# A nanobody against a bacterial 4Fe-4S ferredoxin-type protein

Target, a bacterial 4Fe-4S ferredoxin-type domain-containing protein: MTVQNKGIKVENCGKGRADWYLYTELCKGCGLCITKCPINKKGENCLQWSKEVGLYATPAVQPDPEKCIACGTCELLCPDSAIRIEKK

Starting binder, a nanobody (VHH) of 124 residues: QVQLQESGGGLVQAGGSLRLSCAASGRISDTYNMGWFRQAPGKEREFVAAIRWKYGAKYDADSVKGRFAISRDNAKNTVYLQMNSLKPEDTAVYYCAADSSSLLPRYPEDYTYWGQGTQVTVSS

A model of the two together, with the target as the first chain:
């Protein structure tokens, strides 16, 4: 087994404010995090569909690391608990 | 329009360390991300790590977490891959790549510019 914990860790997301995690094995591709991201609601393109692949081979998500403000909304609202934010 | 040159490869015993460098030249202002990939004989090119020039956001592959660290020096237009605790399965040609995506991409088709590669061989 070459990978036991499939996921993404974007270090220094939010201009160094946080490390942003997605556990791709939990992400079902619902898109709620994209819809509810405050930066996206302001019309900026922060959380986006990416080429990362989630549980059902659907696109997962990744933030633009320069636009993210490390607010934690995506972590809080993810119904699959697939997102983790560690503030620095 | 962007040229990438890797260096620092070589032969090292298992458990050892190497540092790879990738010097970028040309229109590097058109690139946002730098990445490292590797390709072992008979295998497909595999993502190793990526870093953003601005603010240093970075992402590494699970297979190298805790052992490899990508970094950059903006003044020298150079990206580094520090490889520690090397294993024989890390043996590969390592490629530097550059891209202009707003995300940190990890697939070879997302990267526009490529270096020629540098060989890393890890013996037991």
């Amino acid at each position: 087994m070459t990978v036991q914990n499939k996921g993404i860790k974007v270090e220094n997301c939010g201009k160094g404010r946080a490390d942003w995690y997605l556990y791709t094995e939990l992400c079902k591709g619902c898109g709620l995090c994209i819809t509810k991201c405050p930066i996206n609601k302001k019309g900026e393109n922060c959380l986006q569909w990416s080429k990362e692949v989630g549980l059902y081979a659907t696109p997962a998500v990744q933030p633009d690391p320069e636009k993210c403000i490390a607010c934690g909304t995506c972590e809080l609202l993810c119904p699959d608990s697939a997102i983790r934010i560690e503030k620095k | 329009q962007v040229q990438l040159q890797e260096s620092g490869g070589g032969l090292v015993q298992a458990g050892g360390s190497l540092r790879l460098s990738c010097a970028a030249s040309g229109r590097i202002s058109d690139t946002y991300n730098m990445g490292w990939f590797r390709q072992a004989p008979g295998k497909e090119r595999e993502f190793v790590a990526a870093i953003r020039w601005k603010y240093g956001a970075k992402y590494d592959a699970d297979s190298v977490k805790g052992r490899f660290a990508i970094s950059r020096d903006n003044a020298k237009n150079t990206v580094y891959l520090q490889m520690n605790s090397l294993k024989p399965e890390d043996t590969a040609v390592y490629y530097c790549a550059a891209d202009s995506s707003s995300l940190l991409p990890r697939y070879p088709e997302d990267y526009t510019y490529w270096g020629q590669g540098t060989q890393v061989t890890v013996s037991s």

The site on the target combines strand residues (Ile8 to Glu11, Gln48, Gln62 and Pro63) with loop residues (Asn12, Lys15, Ser50 to Glu52, and Asp64 to Glu66). The nanobody meets this largely polar surface with its CDR2 and CDR3 loops. Residues are numbered sequentially along each chain, without an antibody numbering scheme.

Every structure and every change in binding described here is a computed prediction, and none is measured. Each mutant is compared with the parent sequence, meaning the best design up to that point.

## Side-chain and backbone contacts of the binding loops

The p.Tyr55Gln mutant is predicted to engage the target far less strongly than the parent sequence does. In the parent, Tyr55 of CDR2 rests against the target's Lys15 and Glu66, whereas the mutant yields no reliable model of the complex. Glutamine keeps a polar tip but lacks the broad ring, which probably suits the aliphatic stems of these charged residues. The mutation is set aside.

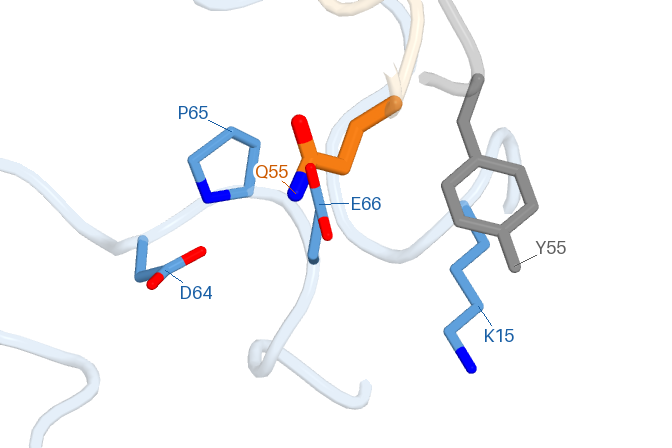
The p.Tyr55Gln mutant laid onto the parent's pose near the target's Lys15, Asp64, Pro65 and Glu66, with the old side chain in gray, the new one in orange and target residues in blue. Throughout, dashed lines are the polar contacts of just the one model drawn; the text goes by what most predictions agree on, which may be fewer bonds.

With p.Leu104Thr, the binder's hold on the target is expected to loosen greatly. Leu104 of CDR3 makes a backbone hydrogen bond to the target's Gln62, and the threonine mutant cannot be placed with confidence. Threonine has the same backbone groups, so this contact alone does not explain the result. Its branching close to the main chain may alter the loop's shape. Leucine stays.

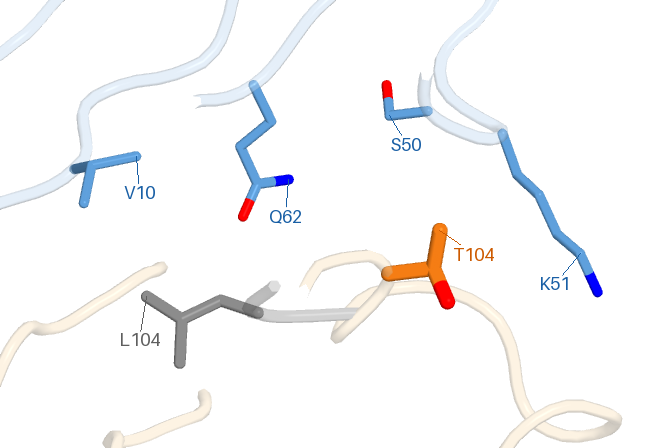
The p.Leu104Thr mutant laid onto the parent's pose near the target's Val10, Ser50, Lys51 and Gln62.

## CDR2 beside Asn12 and Lys15

The p.Gly56Phe mutation is classed by the prediction as strongly affinity-reducing. The backbone of the binder's Gly56 hydrogen-bonds to the target's Asn12, and with phenylalanine no dependable arrangement emerges. Glycine permits close approach and backbone angles that other residues adopt poorly, and a large ring could compromise either. The parent is retained.

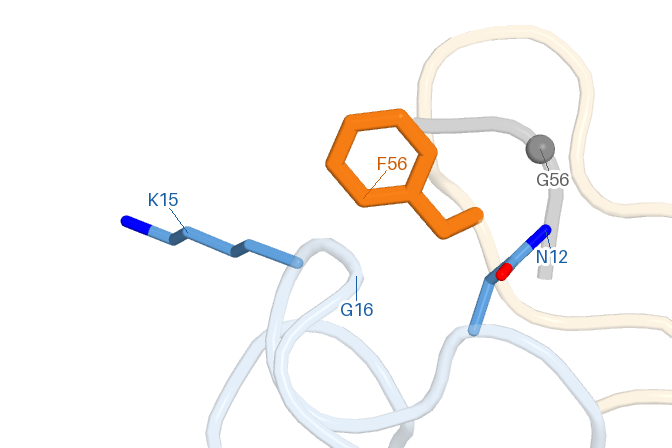
The p.Gly56Phe mutant laid onto the parent's pose near the target's Asn12, Lys15 and Gly16.

For p.Gly56Arg, computed binding is much weaker than that of the parent sequence. The model gives no trustworthy complex in which to look for the bond to Asn12. Since a flexible, charged side chain fares as poorly as an aromatic one, the likely difficulty is bulk or the loss of glycine's backbone freedom. Gly56 remains.

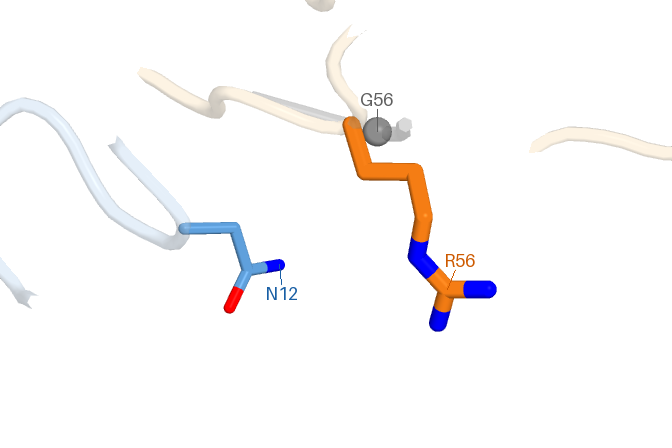
The p.Gly56Arg mutant laid onto the parent's pose near the target's Asn12.

The predicted effect of p.Tyr55Ala is to reduce binding sharply. A methyl group offers little of the surface that the binder's tyrosine presents to the target's Lys15 and Glu66, and the mutant's position on the target is unresolved. Together with the glutamine result, this suggests that the ring itself matters. Tyrosine is kept.

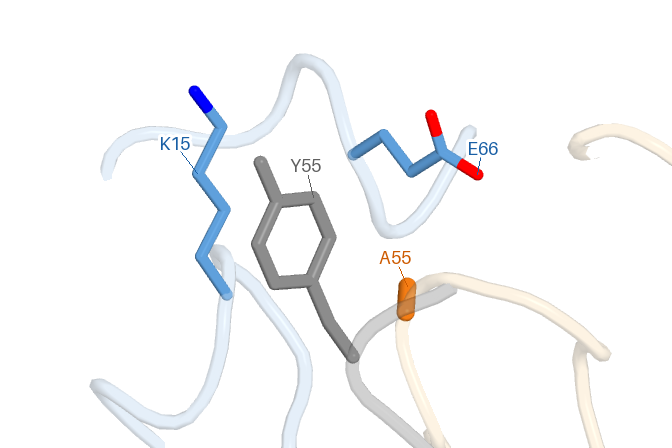
The p.Tyr55Ala mutant laid onto the parent's pose near the target's Lys15 and Glu66.

## CDR3 beside Lys51 and Glu52

The p.Arg106Ile mutant is dropped, as it is predicted to bind far worse. Arg106 of CDR3 lies against the target's Glu52 and forms a salt bridge with it. Isoleucine is shorter and uncharged, so it cannot pair with the carboxylate, and the mutant has no convincing bound structure.

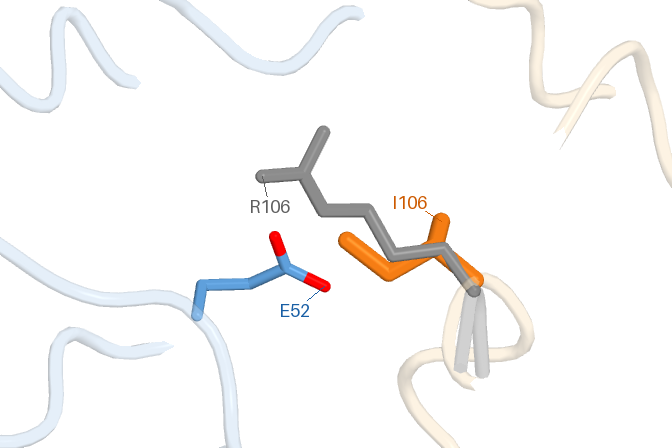
The p.Arg106Ile mutant laid onto the parent's pose near the target's Glu52.

The p.Arg106Leu mutant engages the target much less strongly than the parent in the prediction. Again, no reliable complex replaces the one in which the binder's arginine pairs with the target's Glu52. Leucine branches farther from the backbone than isoleucine does, so their shared outcome points to the missing charge or reach rather than to branching. Arg106 is preserved.

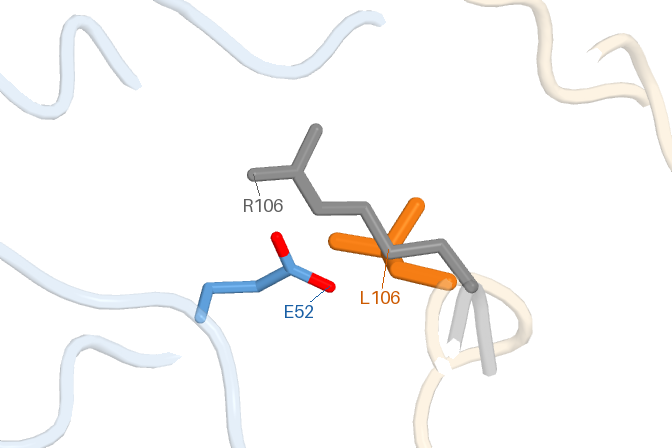
The p.Arg106Leu mutant laid onto the parent's pose near the target's Glu52.

When p.Tyr107Leu is present, the modelled hold on the target loosens greatly. Tyr107 of CDR3 leans on the target's Lys51 and hydrogen-bonds to that residue's backbone, while the mutant cannot be docked with any certainty. Leucine supplies nonpolar surface but has no hydroxyl, and this parent may depend on the hydrogen bond. The starting sequence remains the parent.

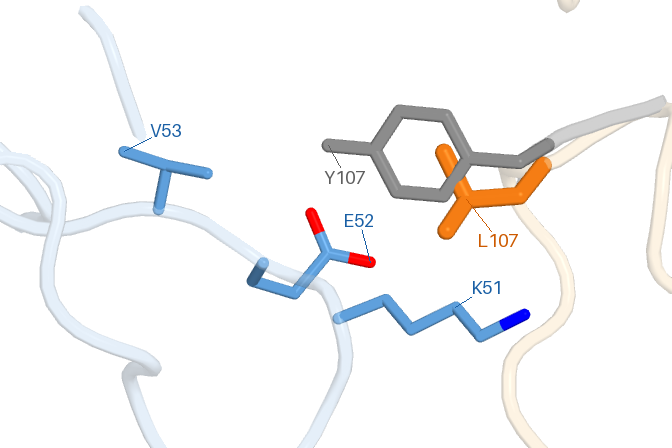
The p.Tyr107Leu mutant laid onto the parent's pose near the target's Lys51, Glu52 and Val53.

## The strand residues and their neighboring loops

The p.Tyr59Gln mutation is classed as affinity-enhancing in the prediction. Tyr59 of CDR2 sits against the target's Ile8, whereas glutamine sits against Val10. Elsewhere, the binder's Leu103 gains contact with the target's Asp64. There are losses too: the binder's Arg52 gives up its salt bridge to Asp64, its Lys54 no longer rests on Glu66, and its Ser102 loses a hydrogen bond to Gln48.

These contacts do not readily account for the gain, although the slimmer side chain may let the binder settle more comfortably against the strand. The mutant becomes the parent sequence.

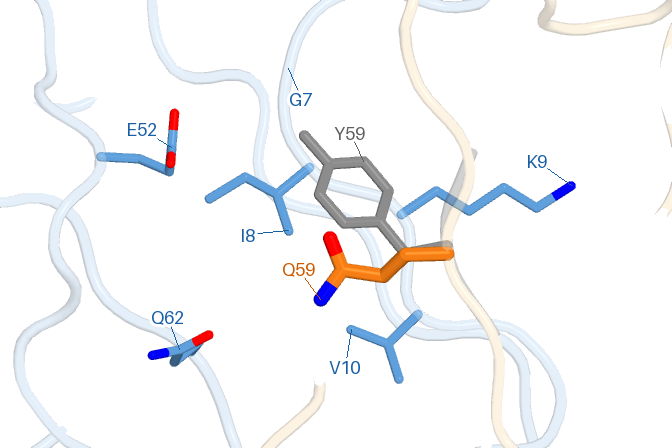
Close-up of p.Tyr59Gln with the target's Ile8, Lys9, Val10, Glu52 and Gln62.

Assessed in the parent carrying Gln59, p.Gly56Arg gives far weaker computed binding. The binder's Gly56 still makes its backbone hydrogen bond to the target's Asn12 in this parent, and arginine again leaves the complex poorly defined. The preference for glycine thus appears independent of the change at position 59. Gly56 is kept.

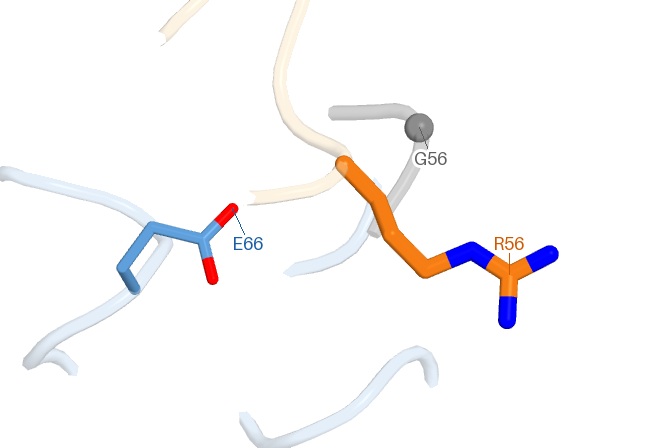
Close-up of p.Gly56Arg with the target's Glu66.

What p.Tyr55Val does, according to the model, is greatly reduce binding. The binder's tyrosine still spans the target's Lys15 and Glu66, and the valine mutant finds no credible placement. Valine is hydrophobic but short. Taken with glutamine and alanine, it suggests that neither polarity nor a small nonpolar group can stand in for a long, flat side chain. The parent is unchanged.

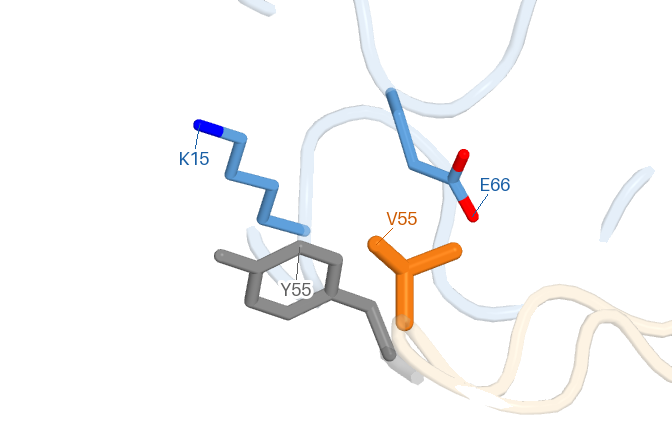
The p.Tyr55Val mutant laid onto the parent's pose near the target's Lys15 and Glu66.

The p.Leu103Ile mutant is kept, as it is predicted to bind better. In the parent, Leu103 of CDR3 lies against the target's Asp64, whereas isoleucine lies against Gln48 and Gln62. The binder's Arg52 recovers its salt bridge to Asp64, its Lys54 returns to Glu66, and its Gln59 gains a hydrogen bond to Gln62. A hydrogen bond that the parent makes from Tyr107 to the target's Glu52 is lost.

Leucine and isoleucine are isomers, so the difference is one of shape. Isoleucine plausibly fits the target's glutamines better while leaving Asp64 free for a charged partner. The new parent sequence carries both Gln59 and Ile103.

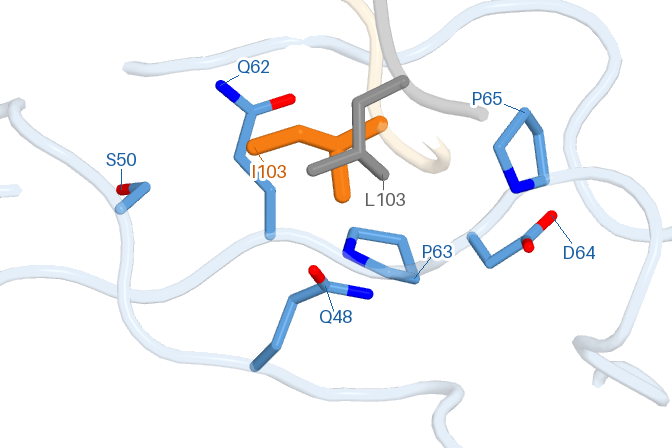
Close-up of p.Leu103Ile with the target's Gln48, Ser50, Gln62, Pro63, Asp64 and Pro65.

## The basic residues of CDR2

The p.Lys58Arg mutant is predicted to engage the target less strongly than the parent does. The binder's Lys58 rests on the target's Glu11, and the two are hydrogen-bonded backbone to backbone. Arginine preserves both interactions and adds a salt bridge to Glu11, so the contacts do not explain the decline. An exposed ion pair can contribute little once the costs of shedding water and immobilizing a side chain are paid. Lysine stays.

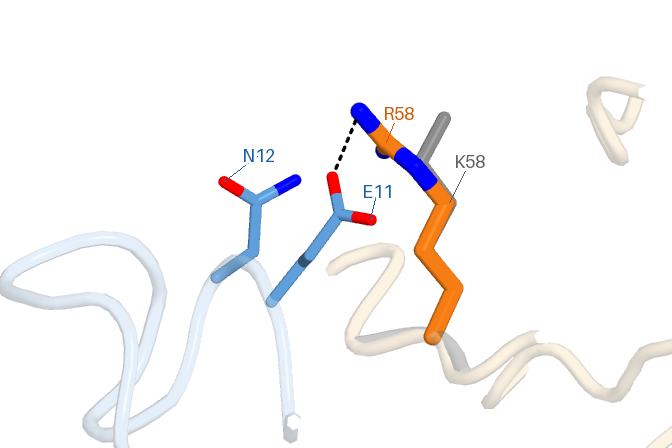
Close-up of p.Lys58Arg with the target's Glu11 and Asn12.

With p.Arg52Thr, the binder's hold is expected to loosen drastically. Arg52 of CDR2 forms salt bridges with the target's Asp64 and Glu66 and lies against Pro65 and Glu66. Threonine has neither the charge nor the length to serve this acidic loop, which probably explains why no reliable complex is obtained. The mutation is discarded.

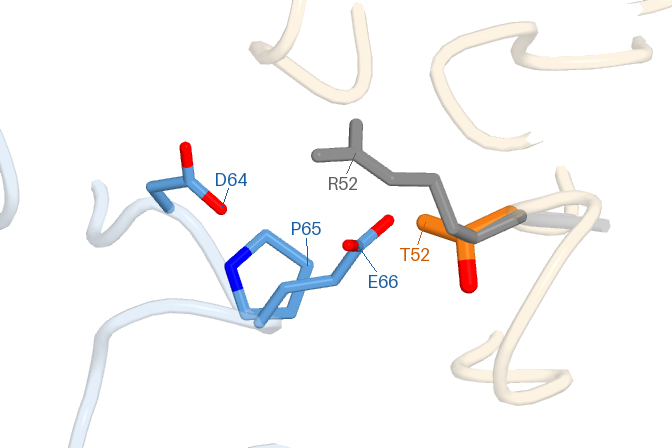
The p.Arg52Thr mutant laid onto the parent's pose near the target's Asp64, Pro65 and Glu66.

The p.Lys54Arg mutation is classed as roughly affinity-neutral in the prediction. The binder's Lys54 rests on the target's Glu66, and arginine keeps that contact while adding a salt bridge. Glu66 already pairs with the binder's Arg52, so a further cationic partner may have little to offer. The parent keeps its lysine.

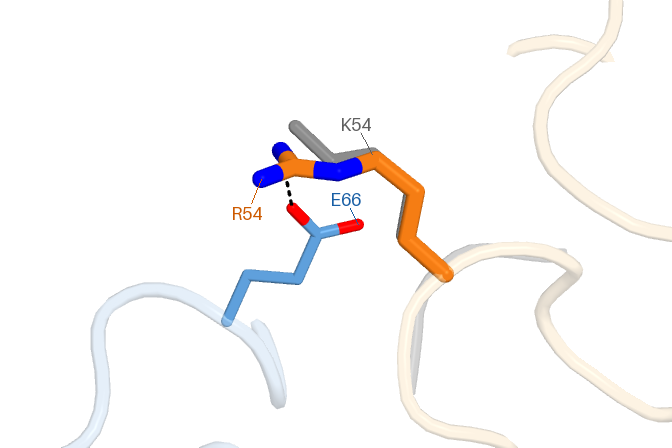
Close-up of p.Lys54Arg with the target's Glu66.

## CDR3 from Lys51 to Gln48

Assessed in the parent carrying Gln59 and Ile103, p.Tyr107Leu gives computed binding about on par with that parent's. Here the binder's Tyr107 lies against the target's Lys51 and Glu52, and leucine retains only the Lys51 contact. The binder's Ile103 gains contact with Ser50 and its Leu104 gains a backbone hydrogen bond to Gln62, while its Glu109 loses a salt bridge to Lys51.

The same mutation is predicted to be very damaging in the starting sequence, where the tyrosine hydrogen-bonds to the Lys51 backbone. That bond is absent from the present parent, which may be why the tyrosine is now replaceable. With no gain to carry forward, Tyr107 stays.

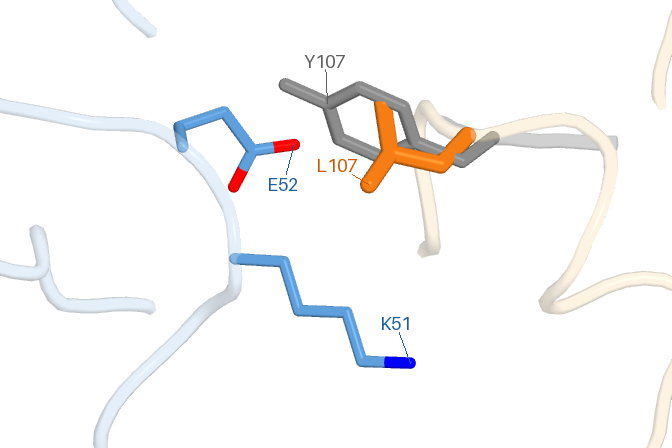
Close-up of p.Tyr107Leu with the target's Lys51 and Glu52.

The modelled effect of p.Ser102Asn is to reduce binding. Ser102 of CDR3 hydrogen-bonds to the target's Gln48 and rests against Asp64, whereas asparagine only grazes Asn45, Gln48, Asp64 and Pro65. The larger amide apparently cannot reproduce the geometry of the short hydroxyl, and a regained hydrogen bond from the binder's Tyr107 to Glu52 does not compensate. Serine is retained.

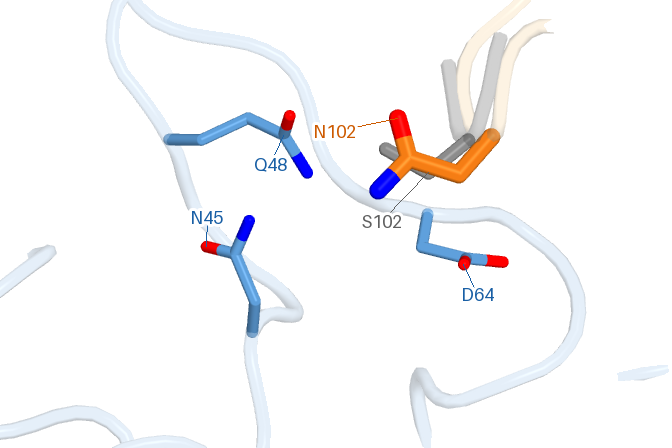
Close-up of p.Ser102Asn with the target's Asn45, Gln48 and Asp64.

## The interface as a whole

The best design carries p.Tyr59Gln and p.Leu103Ile. It is predicted to bind far better than the starting nanobody, although confidence in its modelled interface is only moderate.

Final sequence: QVQLQESGGGLVQAGGSLRLSCAASGRISDTYNMGWFRQAPGKEREFVAAIRWKYGAKQDADSVKGRFAISRDNAKNTVYLQMNSLKPEDTAVYYCAADSSSILPRYPEDYTYWGQGTQVTVSS

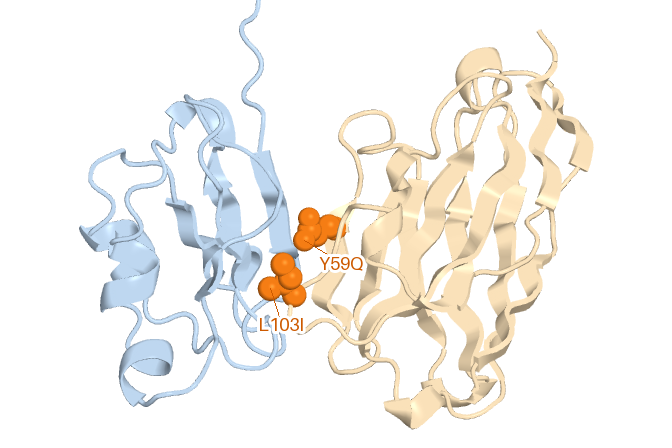
The final complex, with the target in pale blue, the binder in pale orange and the side chains that differ from the start as orange spheres.

The predictions favor a binder that meets the target's acidic loops with long, basic side chains: Arg52 for Asp64 and Glu66, and Arg106 for Glu52. In CDR2 they also favor the broad ring of Tyr55 across the target's Lys15 and Glu66, Gly56 beside Asn12, and Lys58 paired through its backbone with Glu11. Toward the target's Val10, Gln48 and Gln62, the preferred binder residues are glutamine at 59, a small hydroxyl at 102 and isoleucine at 103. Leucine is preferred to threonine at 104, at least in the starting sequence.

The changes to avoid, on these predictions, are short, uncharged replacements for Arg52 or Arg106, smaller side chains at 55, bulk at 56 and asparagine at 102. Position 54 accepts lysine or arginine, and position 107 accepts leucine only in the later background. Extra salt bridges from arginine at 54 or 58 bring no predicted benefit, while the favored mutations are both uncharged residues that appear to improve the fit.